# Substitutions in a minibinder against Periweissella lactoylglutathione lyase

The target, lactoylglutathione lyase from Periweissella (possibly one domain of it): MKPKTISTHTIPVKNAAREFRFFHEVFDIPVVEHENFEHLILQQERLVLDENAEPTELTLTVKDHQAELANHLASYYVTQVGEPVEEGQKVVFTIKDFEDNTIKIIANK

The starting binder, 65 residues long: MSKEAFYFKFLNSASGLDEKSKRKLVVLMDFYWERFEKEFKENGKGVTEEDIEEMEKIIEEVANQ

The predicted pose of the binder on its target:
Amino acid sequence: MKPKTISTHTIPVKNAAREFRFFHEVFDIPVVEHENFEHLILQQERLVLDENAEPTELTLTVKDHQAELANHLASYYVTQVGEPVEEGQKVVFTIKDFEDNTIKIIANK
Amino acid sequence: MSKEAFYFKFLNSASGLDEKSKRKLVVLMDFYWERFEKEFKENGKGVTEEDIEEMEKIIEEVANQ
């Protein structure tokens, strides 16, 4: 379920290793090694896991369809907030990560 | 049971799984450890035999996906 876009490349965290695993595994975000450190790269930019930021709202867009996304999130026990909302030809899922960030995922119907 | 003992026990039980399955299991263990930690903090409840059995079932489900 690799996102096409993310609304911000800064992800507030208290436990960076856990959130790194969450984004890497749940969203298939690629890992690139640079100067002996692993980075999550999306839209040719590094995701910054910021230990000094407060929980916030993030928006992801994905090319996957509603049924695929729903099954994928369930298989990882991801916490969903309410029901998916239909918006034209899109559907919007709202989830929580491990850091109390609210993540909206815009998928295809 | 300590966090380190929890992760060691179930990662060791899953040593035969492929790398993608092991990474998925680690994310699922992250989810369950957060719940155990909350229950301990709020209610003094430690990891039970039922929790261990449920985690073993999850390993089997990941292995069969």
């Amino acid at each position: 379920m690799k996102p096409k876009t993310i609304s911000t490349h800064t992800i507030p965290v208290k436990n960076a290793a856990r959130e790194f695993r969450f984004f890497h595994e749940v969203f298939d975000i690629p890992v690139v090694e640079h100067e002996n450190f692993e980075h999550l790269i999306l839209q040719q930019e590094r995701l910054v896991l910021d230990e000094n930021a407060e929980p916030t709202e993030l928006t992801l867009t994905v090319k996957d369809h509603q049924a695929e996304l729903a099954n994928h999130l369930a298989s990882y026990y991801v916490t969903q907030v309410g029901e998916p909302v239909e918006e034209g030809q899109k559907v919007v899922f709202t989830i929580k990560d491990f850091e109390d960030n609210t993540i909206k995922i815009i998928a295809n119907k | 049971m300590s966090k380190e003992a929890f992760y060691f026990k179930f990662l060791n039980s899953a040593s035969g799984l492929d790398e993608k399955s092991k990474r998925k299991l680690v994310v699922l263990m992250d989810f369950y450890w957060e719940r155990f930690e909350k229950e301990f903090k709020e209610n003094g409840k430690g990891v039970t035999e039922e929790d261990i059995e449920e985690m073993e079932k999850i390993i089997e489900e990941v292995a069969n996906q």

The site on the target includes helical residues Arg18, Arg21, Phe22, His24, Glu25, Val26, Ser75 and Tyr76, along with loop residues Tyr77, Val78 and Phe98. It offers both charged side chains and an aromatic, nonpolar surface.

Nothing here is measured in a lab: every structure and every outcome comes from computation. Each candidate is built on the current lead and compared with it. The first lead is the starting binder, which the prediction cannot place on the target with confidence.

## Candidate 1: E34D

Glu34 sits in the binder's second helix and has no reliable contacts to describe. Shortening it to aspartate is computed to be favorable, and this becomes the current lead. The binder now has a defined position, with Asp34 against target Phe98. The charge is unchanged, so the shorter reach may simply fit better beside the ring.

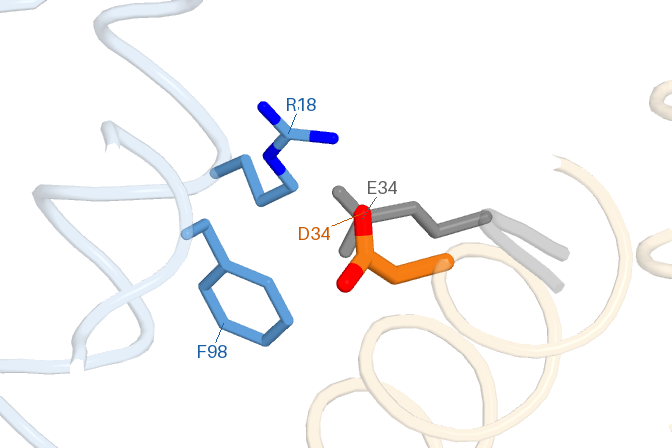
E34D near target Arg18 and Phe98, with the old side chain in gray, the new one in orange and target residues in blue. Each close-up shows one of several predicted models, with close polar atoms joined by dashes; the text goes by what most predictions agree on, which may be fewer bonds.

## Candidate 2: D30E

One helical turn earlier, binder Asp30 rests against target Arg18 and Phe98 and forms a salt bridge with Arg21. Lengthening it is computed to be strongly unfavorable, so the lead keeps aspartate. The binder's placement becomes uncertain. An extra methylene probably pushes the carboxylate beyond where it pairs well with Arg21.

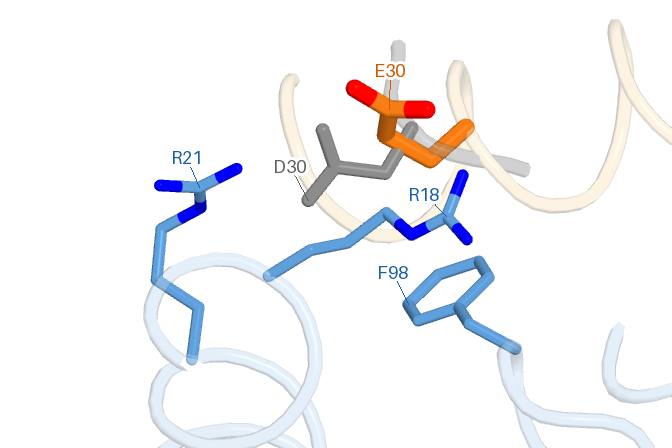
D30E with target Arg18, Arg21 and Phe98.

## Candidate 3: F31L

Binder Phe31, also in helix 2, lies against target Phe22, Tyr77, Val78 and Phe98. Leucine here is computed to be unfavorable and is not kept. No dependable binding mode emerges. In this version of the binder, the smaller side chain may cover too little of the nonpolar patch.

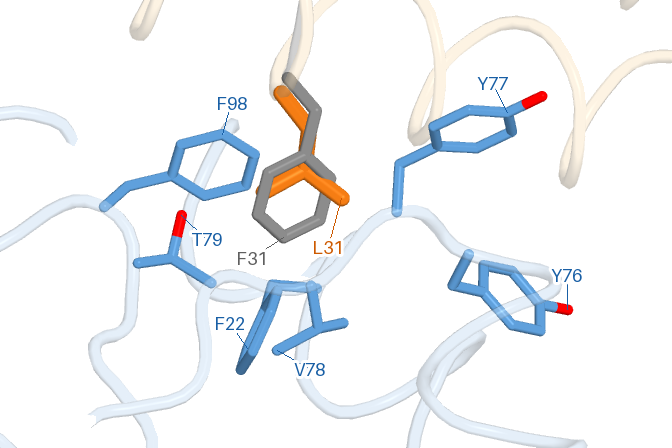
F31L among target residues including Phe22, Tyr77, Val78 and Phe98.

## Candidate 4: F31W

Here the same binder phenylalanine, in the same nonpolar patch, becomes a larger aromatic. The computed effect is about neutral, and Phe31 stays. Trp31 still meets target Phe22, Tyr77 and Phe98 and adds a hydrogen bond to the Tyr76 backbone. It gives up Val78, however, and binder Asp34 leaves Phe98, so gains and losses may cancel.

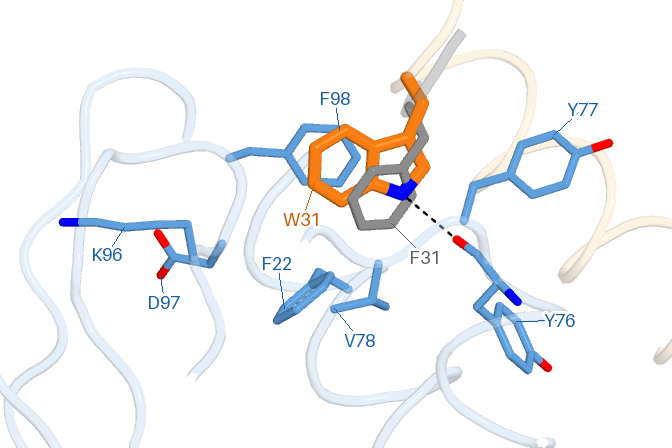
F31W among target residues including Phe22, Tyr76, Tyr77, Val78 and Phe98.

## Candidate 5: K3G

Lys3, in the binder's first helix, only grazes target Asn15. Replacing it with glycine is computed to be unfavorable, and the lead is unchanged. The complex is no longer predicted confidently. So slight a contact hardly explains this, though glycine's flexibility could loosen the helix.

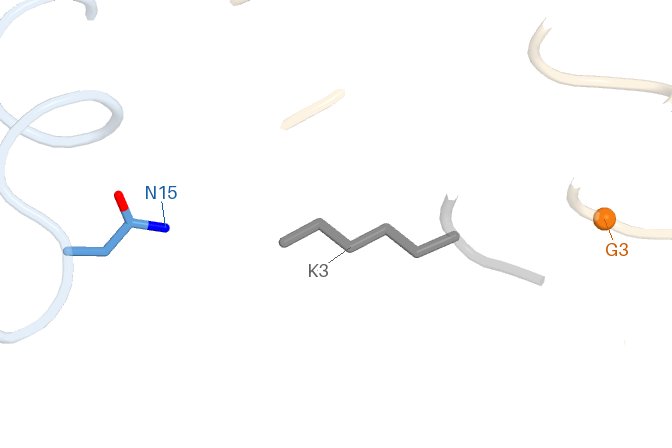
K3G near target Asn15, laid onto the earlier design's pose.

## Candidate 6: L28I

Binder Leu28, in helix 2, nestles against target Tyr76 and Tyr77. Its isomer isoleucine is computed to make little difference and is not adopted here. Ile28 touches the same tyrosines. Binder Lys24 gains contact and a hydrogen bond with target Ser75, while binder Asp34 loses Phe98, which looks like an even trade.

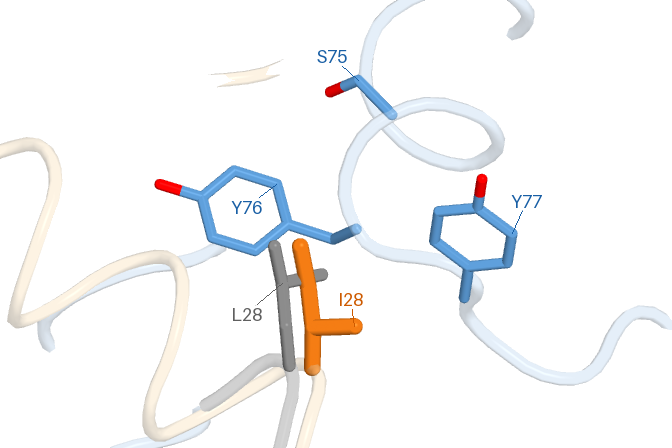
L28I with target Ser75, Tyr76 and Tyr77.

## Candidate 7: Y32Q

Tyr32 is in the binder's second helix but makes no consistent contact with the target. Glutamine is computed to be favorable, giving a new lead with E34D and Y32Q. Gln32 just brushes target Tyr77, too little to account for the gain. A smaller, helix-friendly polar residue may suit the rim of the interface better than a ring.

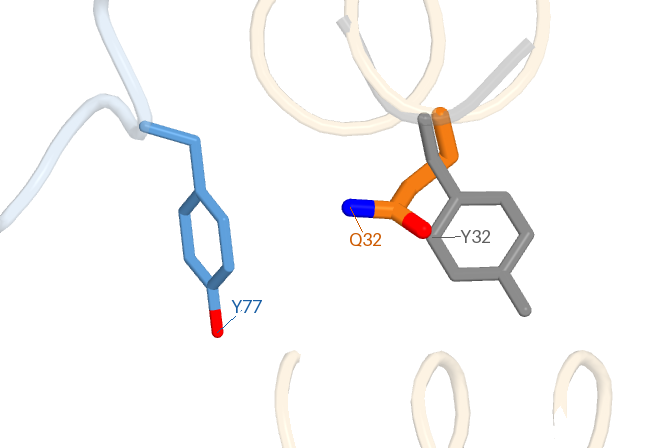
Y32Q beside target Tyr77.

## Candidate 8: K24I/L28F/I58V

All of these binder residues face the target's tyrosines: Lys24 touches Tyr76, Leu28 touches Tyr76 and Tyr77, and Ile58, from helix 3, touches Tyr77. Together the substitutions are computed to be very unfavorable, and none is kept. The binder loses its defined position. Lost charge, added bulk and reduced packing could each contribute, and this candidate cannot separate them.

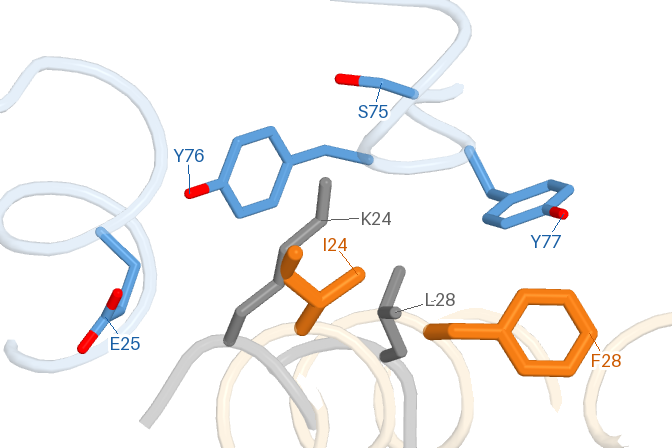
K24I and L28F with target Glu25, Ser75, Tyr76 and Tyr77.

## Candidate 9: D30E

The longer acid returns, now on the lead containing Gln32, where binder Asp30 still bridges to target Arg21 and touches Arg18 and Phe98. It is again computed to be strongly unfavorable and is dropped. With no trustworthy placement in either background, the right charge seems insufficient at the wrong length.

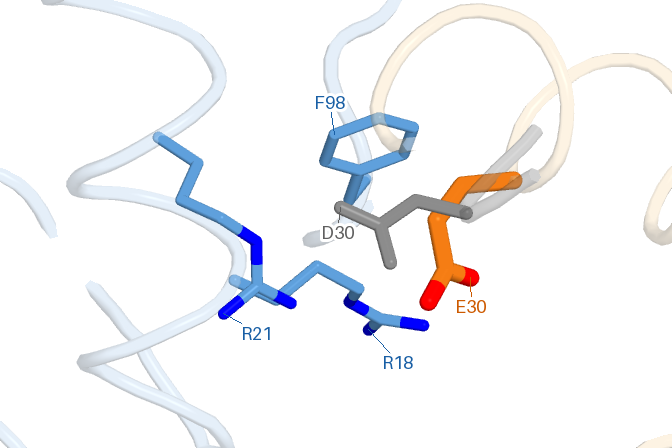
D30E beside target Arg18, Arg21 and Phe98.

## Candidate 10: K24D

Binder Lys24, which lies along target Tyr76 from helix 2, becomes a short acid. The computed effect is unfavorable by a wide margin, so lysine stays. The prediction cannot settle on a complex. Aspartate lacks the long carbon chain that can rest on a ring, and it may also repel nearby target Glu25.

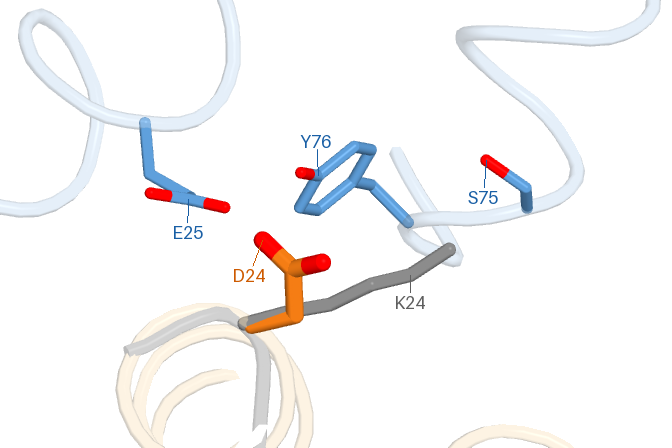
K24D with target Glu25, Ser75 and Tyr76, laid onto the earlier design's pose.

## Candidate 11: D30N

Asparagine keeps nearly the shape of binder Asp30, the salt-bridge partner of target Arg21, but removes its charge. This is computed to be highly unfavorable, and the lead stands. The binder's position is again unresolved. Read alongside D30E, this suggests that the arginines of this patch call for both a negative charge and a short side chain.

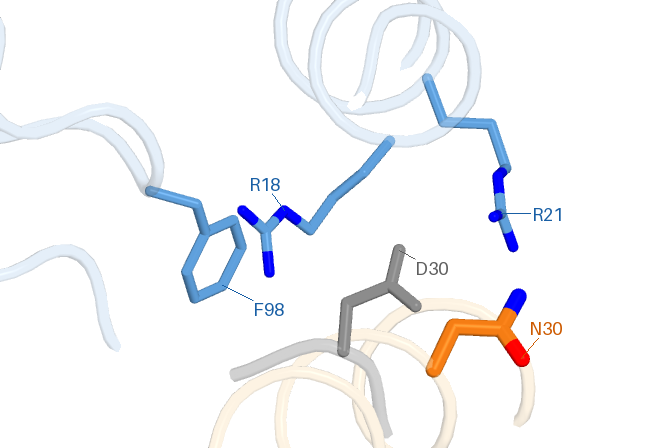
D30N with target Arg18, Arg21 and Phe98.

## Candidate 12: R23I/L28F/E54D

In the lead, binder Arg23 (helix 2) forms a salt bridge with target Glu25, Leu28 contacts target Tyr76 and Tyr77, and Glu54 (helix 3) hydrogen-bonds to Tyr77. The combination is computed to be strongly unfavorable and is discarded. No reliable interface remains. L28F is shared with candidate 8, but it is never tested alone, and the other substitutions each alter a polar contact.

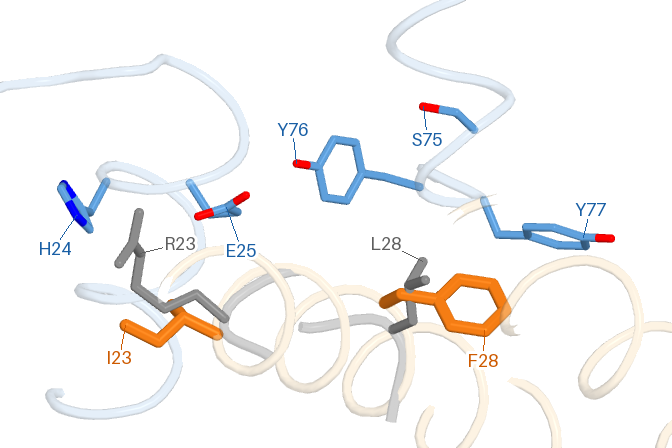
R23I and L28F with target His24, Glu25, Ser75, Tyr76 and Tyr77.

## Candidate 13: R23W

This time only binder Arg23 changes, trading its salt bridge with target Glu25 for a large neutral ring. Tryptophan is computed to be very unfavorable, so arginine remains. The binder cannot be placed with any certainty. Losing the charge pair is a likely cause, although the ring's bulk may matter too.

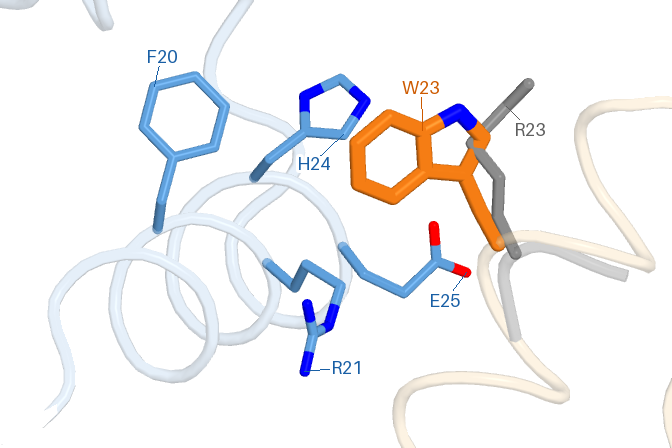
R23W with target Phe20, Arg21, His24 and Glu25.

## Candidate 14: K24Q

Glutamine preserves part of the length that binder Lys24 lays against target Tyr76, but ends in a neutral amide. The change is computed to be sharply unfavorable and is not carried forward. The binding mode becomes uncertain even without an added negative charge, so repulsion is unlikely to be the whole story for K24D.

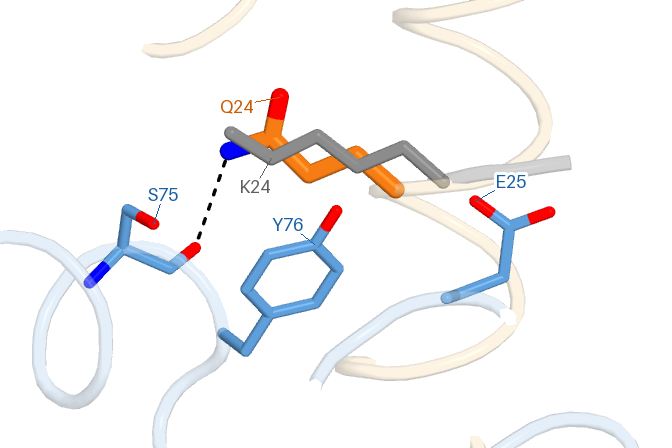
K24Q with target Glu25, Ser75 and Tyr76.

## Candidate 15: D30Q

Binder Asp30, set among target Arg18, Arg21 and Phe98, becomes both longer and neutral. Computed to be strongly unfavorable, this candidate leaves the lead in place. It has no well-defined complex, consistent with glutamine combining the apparent drawbacks of glutamate and asparagine.

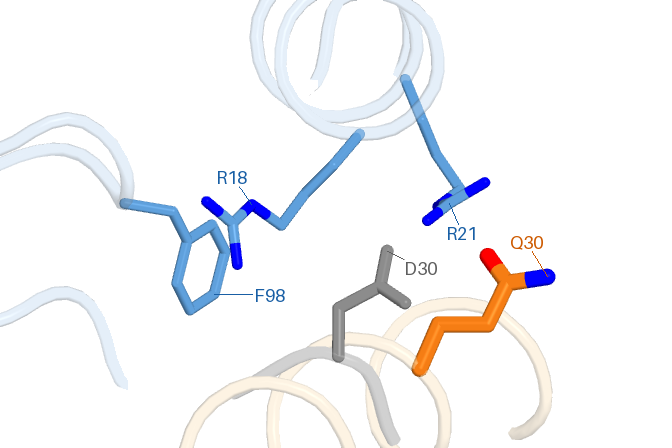
D30Q with target Arg18, Arg21 and Phe98.

## Candidate 16: K24N

A short amide now replaces the binder lysine that contacts target Tyr76. Asparagine is computed to be highly unfavorable, and Lys24 is retained. The prediction again leaves the binder's position in doubt. Hydrogen-bonding ability alone does not seem to replace lysine's reach and charge.

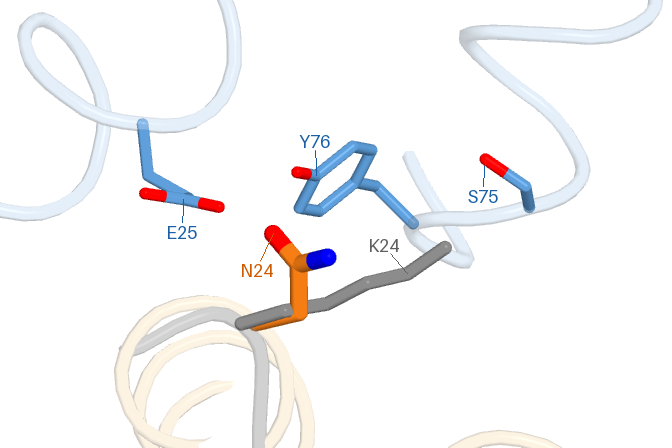
K24N with target Glu25, Ser75 and Tyr76, laid onto the earlier design's pose.

## Candidate 17: K24A

Alanine trims binder Lys24, which leans on target Tyr76, down to a methyl group. This too is computed to be strongly unfavorable and is set aside. No convincing placement is found. Alanine suits helices and is unlikely to clash, so the loss probably reflects something lysine supplies: its long chain, its positive charge, or both.

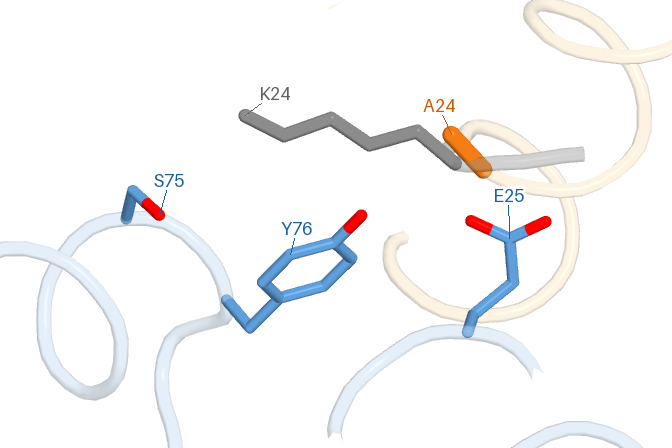
K24A with target Glu25, Ser75 and Tyr76.

## Candidate 18: L28I

Binder Leu28 still contacts target Tyr76 and Tyr77, and isoleucine is now tried with Gln32 present. In this background it is computed to be favorable, and it joins the lead. Ile28 keeps both tyrosines, and binder Lys24 again gains a hydrogen bond to target Ser75. Binder Asp34 loses its Phe98 contact and a salt bridge it had with target Arg18.

The branched side chain may shift the helix slightly in favor of Lys24. The trade resembles that in candidate 6, though, so the contacts do not explain the different outcome.

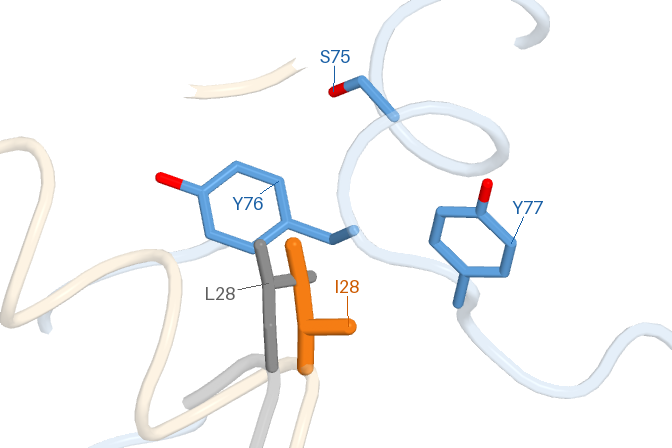
L28I beside target Ser75, Tyr76 and Tyr77.

## Candidate 19: G16H/F31L/G46E

Gly16 and Gly46 lie in binder loops without lasting target contacts, while Phe31 touches target Phe22, Tyr77, Val78 and Phe98. The set is computed to be favorable, and all three substitutions enter the lead. His16 and Glu46 make no consistent target contact either. Leu31 keeps Val78 and Phe98, and binder Asp34 regains Phe98.

No single substitution can take the credit. F31L alone was unfavorable in candidate 3, so its effect may depend on neighboring Ile28 and Gln32, or the loop changes may outweigh a cost.

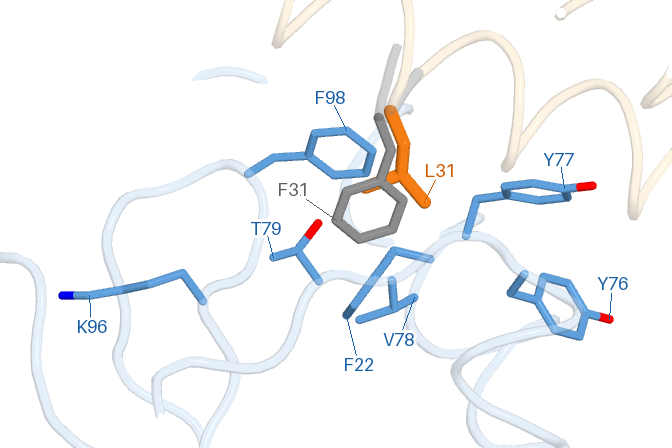
F31L among target residues including Phe22, Tyr77, Val78 and Phe98.

## The resulting design

The best design overall carries G16H/L28I/F31L/Y32Q/E34D/G46E: MSKEAFYFKFLNSASHLDEKSKRKLVVIMDLQWDRFEKEFKENGKEVTEEDIEEMEKIIEEVANQ

It is computed to be far more favorable than the start, and its interface is predicted with confidence.

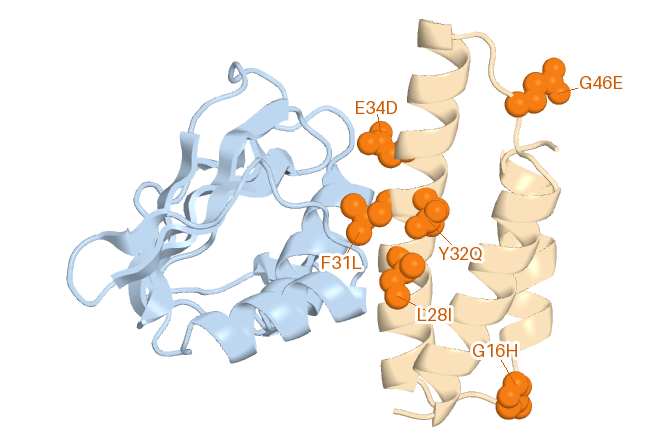
The whole final complex, with the target in pale blue, the binder in pale orange and side chains that differ from the start as orange spheres.

## What this target wants from a binder

The predictions favor one helix, the binder's second, presenting a nonpolar center between oppositely charged ends. At one end, binder Lys20 and Arg23 form salt bridges with target Glu25, and Lys24 lies on target Tyr76 and hydrogen-bonds to Ser75. Keep long, positive side chains here. Tryptophan at 23 and every replacement tried alone at 24 carry large predicted penalties.

At the other end, the predictions favor short acids. Binder Asp30 pairs with target Arg21 and Asp34 with Arg18, and both touch Phe98. Avoid lengthening or neutralizing Asp30, and prefer aspartate to glutamate at 34.

The center is modelled with compact nonpolar side chains: binder Ile28 on target Tyr76 and Tyr77, and Leu31 on Val78 and Phe98. The preferences at both positions appear to depend on the rest of the binder, and tryptophan at 31 offers no computed gain. Binder Val26 contacts target Arg21, and Val27 spans Arg21, Phe22, Glu25 and Tyr76, though neither valine is varied. From helix 3, binder Ile58 rests on target Tyr77 and Glu61 hydrogen-bonds to it.

Outside the main contacts, the predictions favor glutamine over tyrosine at binder position 32 and disfavor glycine at position 3, so residues that hardly meet the target still deserve attention.